Q: An arginine sits on a helix of the target, one turn from a pair of glutamates, with a strand running alongside. The target is a TonB C-terminal domain-containing protein from a Flavobacteriales bacterium, possibly just one domain of it.

Its sequence is: MKTKKFINKAQYPGGRIALIEFVKENLVYPQAALKKRIEGKVLIKYEVNEKGIVHNIKIVNGVGHGCDEEAIRLVQLLRYPEVKNRGVKVNTKFKISIQFQLPSSNSVDVNYILVDK

The starting nanobody is: QVQLVESGGGLVQAGGSLRLSCAASGLTDDILGLAWFRRAPGKEREFVAAIVWNADLTYYADSVKGRFTISRDHAKNTVSLQMNSLRPEDTAVYYCAATSRALRSYELRPENFDYWGQGTRVTVSA

Predicted structure:
């Protein structure tokens, strides 16, 4: 009997690029952070079981002002496919960085210019 | 079926402590948070504390910060509320609630919670 040497681990469909695009498309900038112009990276870790369910989400390094909560929300929305290892339950650990970066170009100057009257 | 059963209510003197427990059964994979709400006589339900089901994130109403602690026991599928330094104004029926919505500090209102327990009464005497 040939023994499998590989354990199938959870993989995000479309890999790292698809994960990054999901975050960019679904991120809602927290109002508190937007008003105070807070930027930064939230470092967050989570686990995915063999059924593709995300659990054990932890902030490793936060930003505050609602960014940490938004990072948790985004990770809760991630969907991984089920993986099968012949009855062996597998838990895959991930650590990602979610960037909170203000759009610099088109609206900020307008808001401040209008205050001078 | 999601079922939430509260326990631990009772009569206590001001300055005392109580620990409420919520036994959760039938939680579906889409449940993202559990919370405690309370309703004092003649008032509407108000938020007390919440915990994200699969993360280390908790929220507290300003009126209970530093006195109440929400916690979760993964093995027992329970959520607890440790209530210290109790005051007469903490008198209320306390409800456990669950939601499939992602929890944010400004969305902790009763209408955002899908499942509710029957409540447990807490009376704090002067």
């Amino acid at each position: 009997m040939k023994t499998k040497k590989f354990i199938n681990k959870a993989q995000y469909p479309g890999g790292r690029i698809a994960l990054i695009e999901f975050v960019k498309e679904n991120l809602v900038y927290p109002q508190a952070a937007l008003k105070k112009r807070i930027e930064g990276k939230v470092l967050i870790k989570y686990e995915v079981n063999e059924k593709g369910i995300v659990h054990n989400i932890k902030i490793v390094n936060g930003v505050g002002h609602g960014c940490d909560e938004e990072a948790i929300r985004l990770v809760q929305l991630l969907r991984y496919p089920e993986v099968k290892n012949r009855g062996v339950k597998v838990n895959t650990k991930f650590k990602i960085s979610i960037q909170f970066q203000l759009p610099s170009s088109n609206s900020v100057d307008v808001n401040y210019i209008l205050v001078d009257k | 079926q999601v079922q939430l059963v509260e326990s631990g209510g009772g009569l206590v003197q001001a300055g005392g402590s109580l620990r409420l427990s919520c036994a959760a059964s039938g939680l579906t994979d889409d449940i993202l948070g559990l919370a405690w709400f309370r309703r004092a006589p003649g008032k509407e339900r108000e938020f007390v504390a919440a915990i994200v089901w699969n993360a280390d994130l908790t929220y507290y109403a300003d009126s209970v910060k530093g006195r109440f602690t929400i916690s979760r026991d993964h093995a027992k599928n329970t959520v607890s509320l440790q209530m210290n330094s109790l005051r007469p104004e903490d008198t209320a029926v306390y409800y456990c609630a669950a939601t499939s919505r992602a929890l944010r500090s400004y969305e902790l209102r009763p209408e955002n919670f899908d499942y509710w327990g029957q409540g447990t009464r807490v009376t704090v005497s002067a």

How do they meet?

A: Every structure and binding outcome here is a computational prediction, with no assay behind it. Numbering runs sequentially along each chain, not by an antibody scheme. The binder's CDR3 rests on that arginine, Arg73, while its CDR2 makes backbone hydrogen bonds with target Asn56 and Ile57. CDR1 touches target Ile53 and Gln76.

Q: What does the binder swap Tyr59→Arg do?

A: It is disfavored by the calculation. Tyr59, in CDR2, lies against target Glu69. Arginine might seem a natural partner for that acid, but the mutant has no reliable pose, which suggests that charge cannot replace the ring. The starting design remains the current lead.

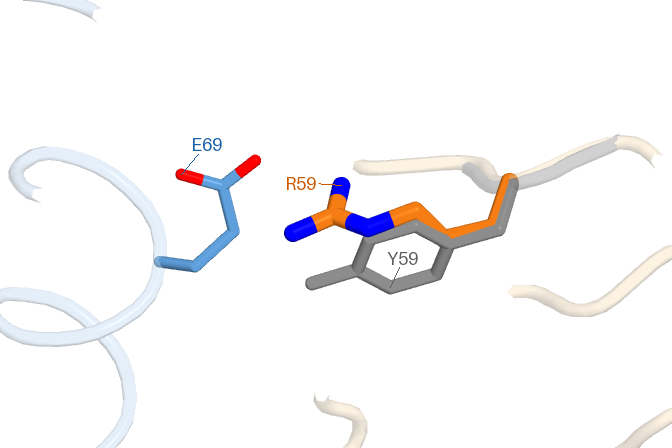
Tyr59→Arg is overlaid on the earlier pose near target Glu69, with the old side chain gray, the new one orange and the target blue. These views use one predicted model apiece and draw its polar contacts as dashes; a bond that most other predictions lack is treated as absent in the text.

Q: And Asn54→Tyr?

A: That is predicted to be highly advantageous, and it becomes the current lead. In CDR2, Asn54 touches target His55 and bonds through its backbone to Asn56 and Ile57. Tyrosine keeps all this and also reaches target Ile53, plausibly covering nonpolar surface that asparagine leaves exposed.

Elsewhere, binder Ala102 moves from target Arg73 to Gln76 and Leu77. Binder Asp56 loses its salt bridge to target Lys58, and Tyr59 now only grazes Glu69.

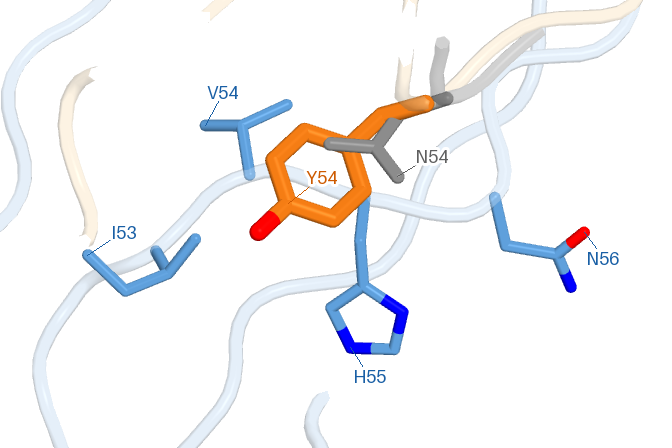
Asn54→Tyr is shown with target Ile53, Val54, His55 and Asn56.

Q: Building on that, what about Tyr54→Val + Ala55→Glu?

A: The calculation strongly disfavors the pair, and no dependable pose emerges. Valine lacks the ring that covers target Ile53 and His55, while glutamate puts a charge where Ala55 meets the nonpolar target Ile57. Either CDR2 swap could be responsible.

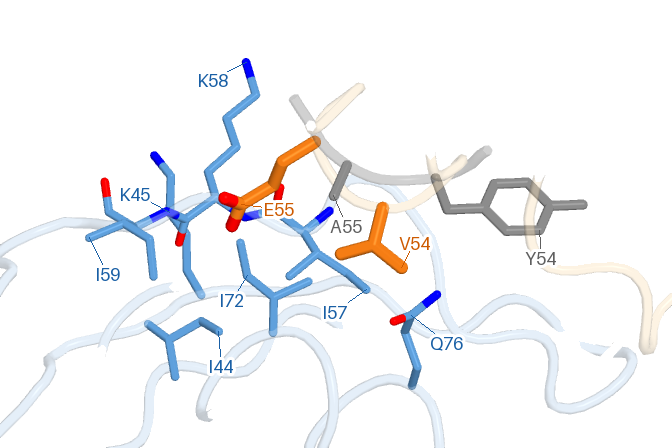
Tyr54→Val + Ala55→Glu is overlaid on the earlier pose, with target residues including Ile57, Lys58 and Ile72.

Q: How does Leu32→Phe + Tyr106→Phe fare?

A: It is predicted to be very damaging. Leu32 in CDR1 only brushes target Gln76, and Tyr106 in CDR3 has no lasting target contact. The mutant cannot be placed with confidence. The swaps might disturb the binder's own loops, but the contacts do not explain the loss.

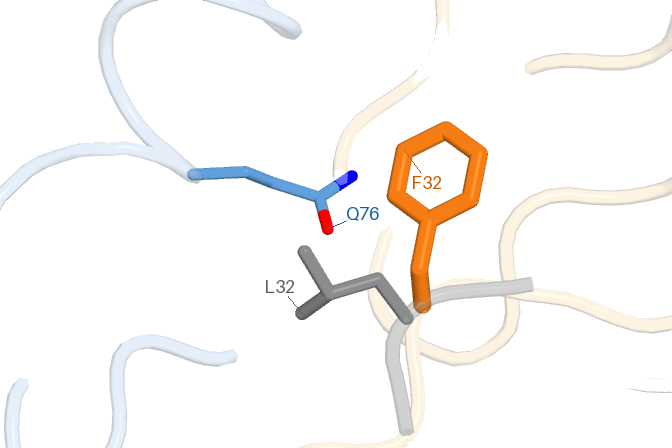
Leu32→Phe is shown beside target Gln76.

Q: What happens with Val52→Thr + Ala102→Glu?

A: This mutant is heavily disfavored. Val52 in CDR2 lightly touches target Gln76, and Ala102 in CDR3 sits against Gln76 and Leu77. Both positions become more polar, and the pose turns uncertain. Glutamate may be too large or too charged to lie against the helix, though its effect is not isolated.

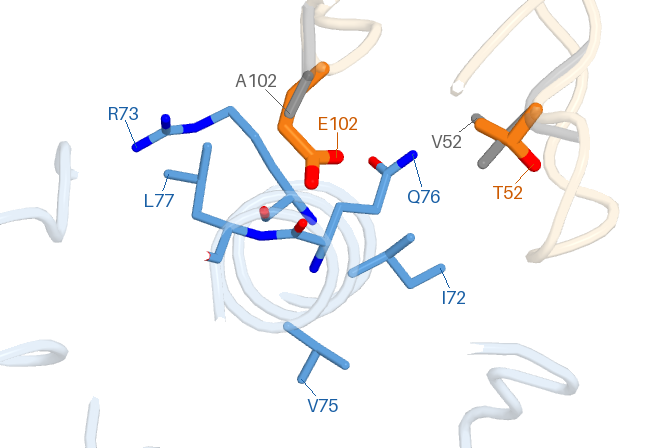
Val52→Thr + Ala102→Glu is set on the earlier pose near target Ile72, Arg73, Gln76 and Leu77.

Q: And Arg104→Leu + Tyr106→Arg, both in CDR3?

A: The predicted damage is large. Binder Arg104 lies against target Arg73 despite their like charges, while Tyr106 makes no steady contact. Leucine would remove that repulsion, yet no convincing pose results. Perhaps the arginine's packing is worth its cost, or perhaps the new Arg106 upsets the loop.

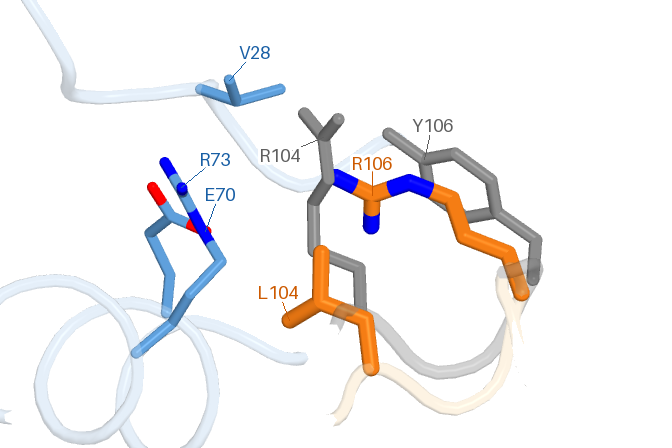
Arg104→Leu + Tyr106→Arg appears with target Val28, Glu70 and Arg73.

Q: What does Val52→Leu do?

A: It is strongly disfavored by the calculation. Valine only skims target Gln76, but with leucine the binder has no settled placement. So faint a contact explains little; the larger side chain may fit poorly among its present neighbours in the binder.

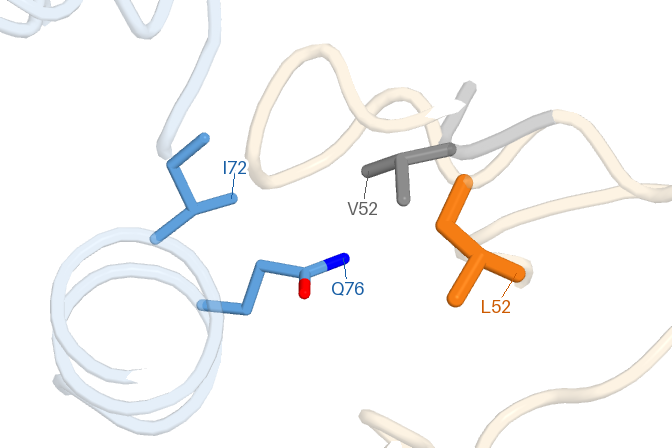
Val52→Leu is overlaid on the earlier pose beside target Ile72 and Gln76.

Q: What about Tyr59→His?

A: It is predicted to be very damaging. Histidine grazes target Glu69 as tyrosine does, but the binder shifts. In CDR1, Ile31 gains a backbone hydrogen bond to target Gln76, and Leu32 settles on Arg73 and Gln76. Meanwhile, binder Asp29 leaves target Ile53, and Ala102 leaves Gln76 and Leu77. The new contacts apparently fail to repay the lost ones.

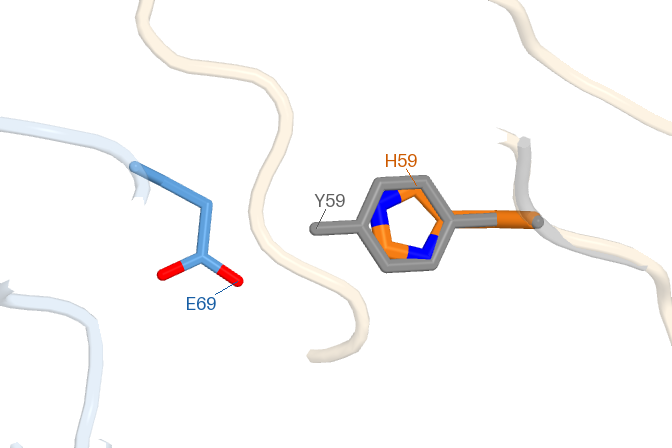
Tyr59→His is shown near target Glu69, with the old binder laid onto the new pose.

Q: How does Leu57→Tyr + Leu103→Asn come out?

A: It is disfavored by a wide margin, with no trustworthy pose. Binder Leu57, in CDR2, nestles against target Glu69 and Ile72, where a tyrosine may be too bulky. Leu103 in CDR3 has no persistent target contact, but its swap could contribute too.

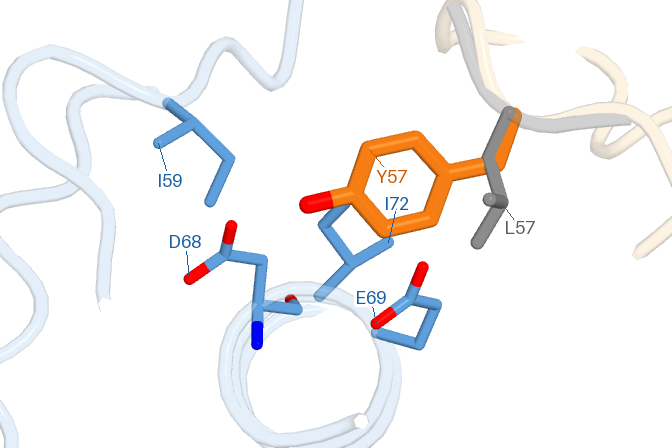
Leu57→Tyr is set on the earlier pose among target Ile59, Asp68, Glu69 and Ile72.

Q: And Leu103→Val by itself?

A: The calculation strongly disfavors it and cannot place the mutant reliably. With no steady target contact to lose, the interface offers no explanation. Leucine may support the shape of CDR3, which would also fit the result for the pair containing Asn103.

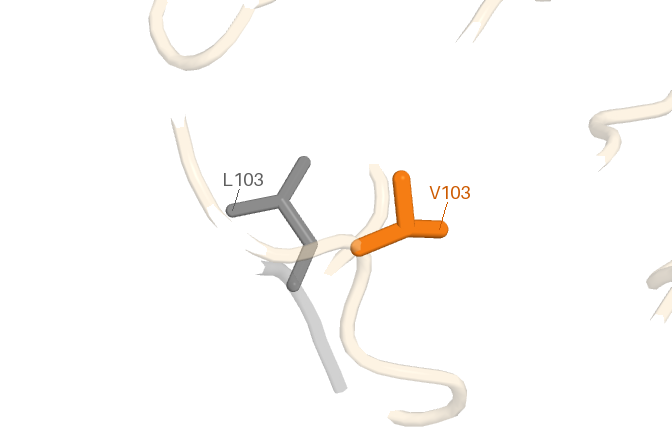
Leu103→Val is overlaid on the earlier pose, with no target residue close enough to draw.

Q: What comes of Asp29→Gln in CDR1?

A: It is predicted to be damaging. Asp29 forms a salt bridge with target Lys51 and touches Ile53; neutral glutamine keeps only the latter contact. Binder Leu32 gains packing and a backbone hydrogen bond with target Gln76, while Ala102 slips from Gln76 and Leu77 to Arg73. The lost charge pair is a likely cause.

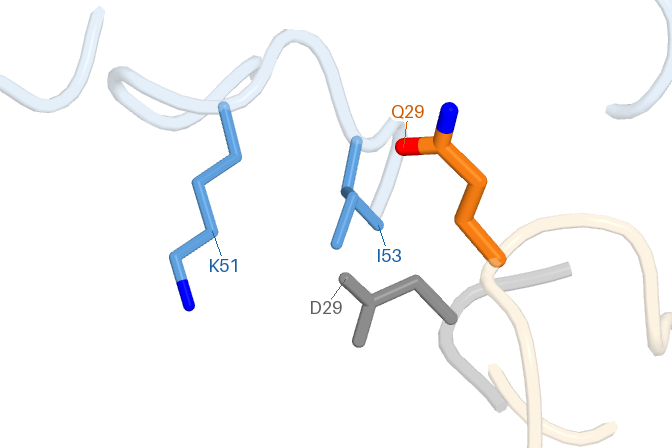
Asp29→Gln is shown with target Lys51 and Ile53.

Q: What about Ala102→Asp?

A: This swap is heavily disfavored, leaving no clear pose. Although target Arg73 is nearby, alanine's partners are Gln76 and Leu77. Burying a carboxylate against them probably costs more than any attraction returns, in keeping with the earlier mutant containing Glu102.

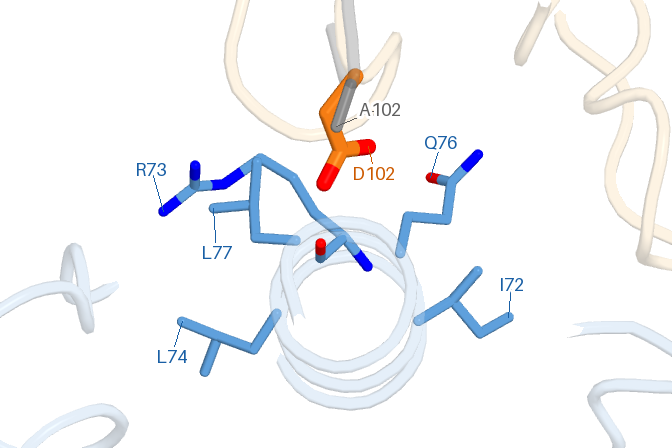
Ala102→Asp is set on the earlier pose near target Ile72, Arg73, Gln76 and Leu77.

Q: And Asp29→Phe?

A: It is predicted to be severely damaging. A ring could in principle cover target Ile53, but it cannot pair with Lys51, and the pose becomes uncertain. Both replacements of Asp29 lose the charge; extra bulk may be why this one fares worse.

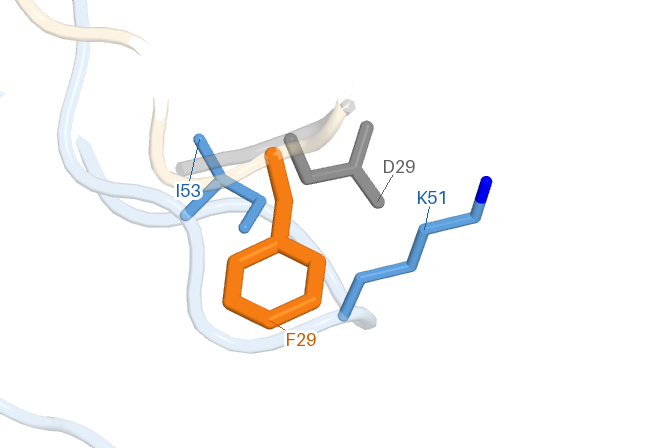
Asp29→Phe is overlaid on the earlier pose beside target Lys51 and Ile53.

Q: How does Tyr59→Val do?

A: The calculation strongly disfavors it and finds no dependable placement. Tyrosine's slight touch on target Glu69 hardly accounts for that. Since arginine and histidine also lose ground, the tyrosine may help to organize the binder's own surface.

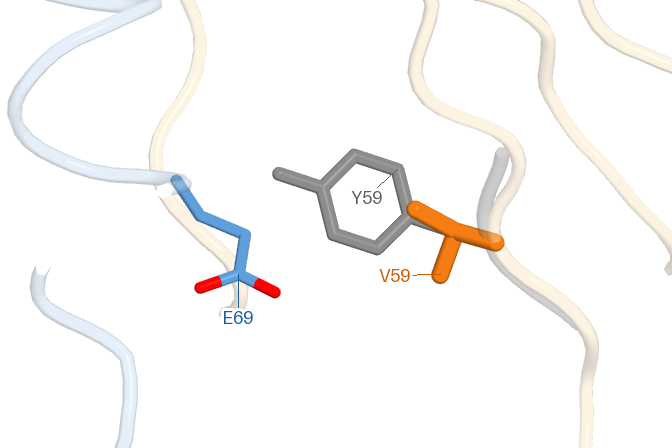
Tyr59→Val is set on the earlier pose near target Glu69.

Q: What happens with Gly33→Thr + Val52→Leu?

A: The pair is favored by the calculation and joins Tyr54 in the current lead. Position 33 in CDR1 has no steady target contact before or after. Leu52 brushes target Ile72 as well as the Gln76 that valine grazes. Because Leu52 alone is strongly disfavored, its effect depends on Thr33, perhaps through packing between the two loops. Thr33 is not examined alone.

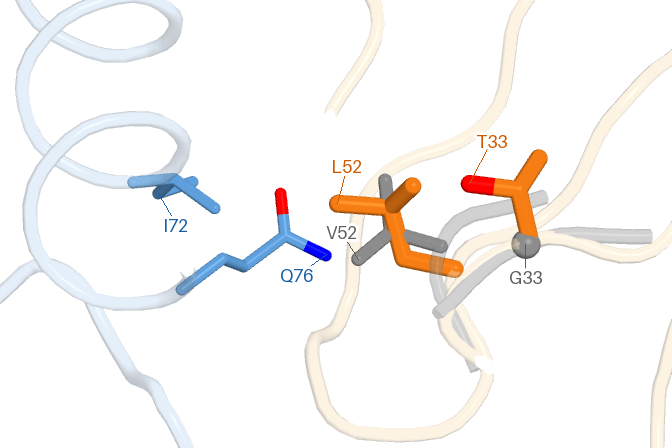
Gly33→Thr + Val52→Leu is shown with target Ile72 and Gln76.

Q: From there, what does Tyr54→Pro do?

A: It is predicted to be very damaging, and the mutant has no reliable pose. Proline gives up the aromatic contact with target Ile53 and His55. It also lacks a backbone NH and constrains the chain, which probably disrupts the hydrogen bonding to target Asn56 and Ile57.

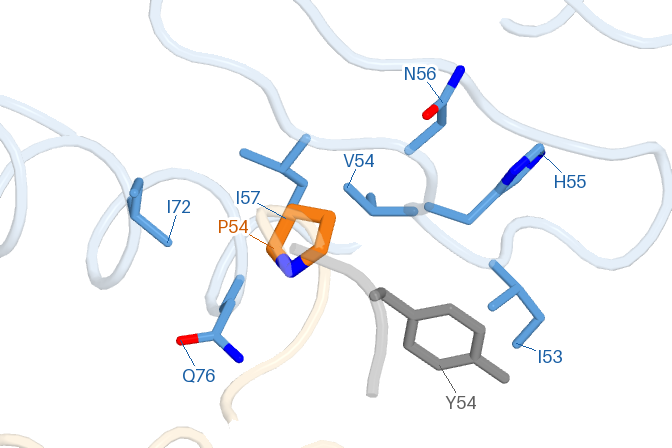
Tyr54→Pro is overlaid on the earlier pose, with target residues including Ile53, His55, Asn56 and Ile57.

Q: And Tyr54→Leu + Ala102→Tyr?

A: That mutant is strongly disfavored, with no credible placement. Leucine may cover target Ile53 and His55 less well than a flat ring, and tyrosine may crowd target Gln76 and Leu77 where alanine fits. The two effects cannot be separated.

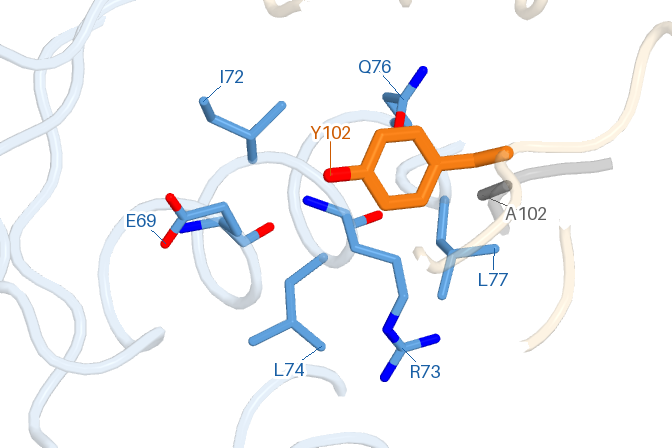
Ala102→Tyr is set on the earlier pose, with target residues including Arg73, Gln76 and Leu77.

Q: Which design comes out best overall?

A: The one carrying Gly33→Thr + Val52→Leu + Asn54→Tyr. The calculation strongly favors it over the start, with moderate confidence in its interface.

Its sequence is: QVQLVESGGGLVQAGGSLRLSCAASGLTDDILTLAWFRRAPGKEREFVAAILWYADLTYYADSVKGRFTISRDHAKNTVSLQMNSLRPEDTAVYYCAATSRALRSYELRPENFDYWGQGTRVTVSA

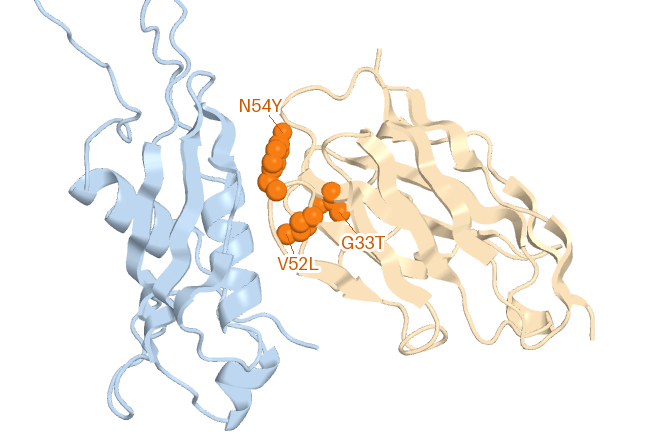
The whole complex has the target in pale blue and the binder in pale orange, with binder Thr33, Leu52 and Tyr54 as orange spheres.

Q: So what does this target want from a binder?

A: Along the strand, the predictions favor a tyrosine at binder position 54, with its ring on target Ile53 and His55 and its backbone bonded to Asn56 and Ile57. Beside it, the small Ala55 meets target Ile57. Two binder acids pair with target lysines in the best design, Asp29 with Lys51 and Asp56 with Lys58, though only Asp29 is probed by swaps.

On the helix, they favor a small, uncharged side chain at binder position 102 against target Gln76 and Leu77. The best design also keeps Leu57 on target Glu69 and Ile72, and Arg104 on target Val28 and Arg73, though neither is varied alone.

The predictions argue against proline at binder position 54, an acid at 102, losing the charge at 29, and Leu52 without Thr33. They also favor keeping Tyr59 and Leu103, however little these touch the target.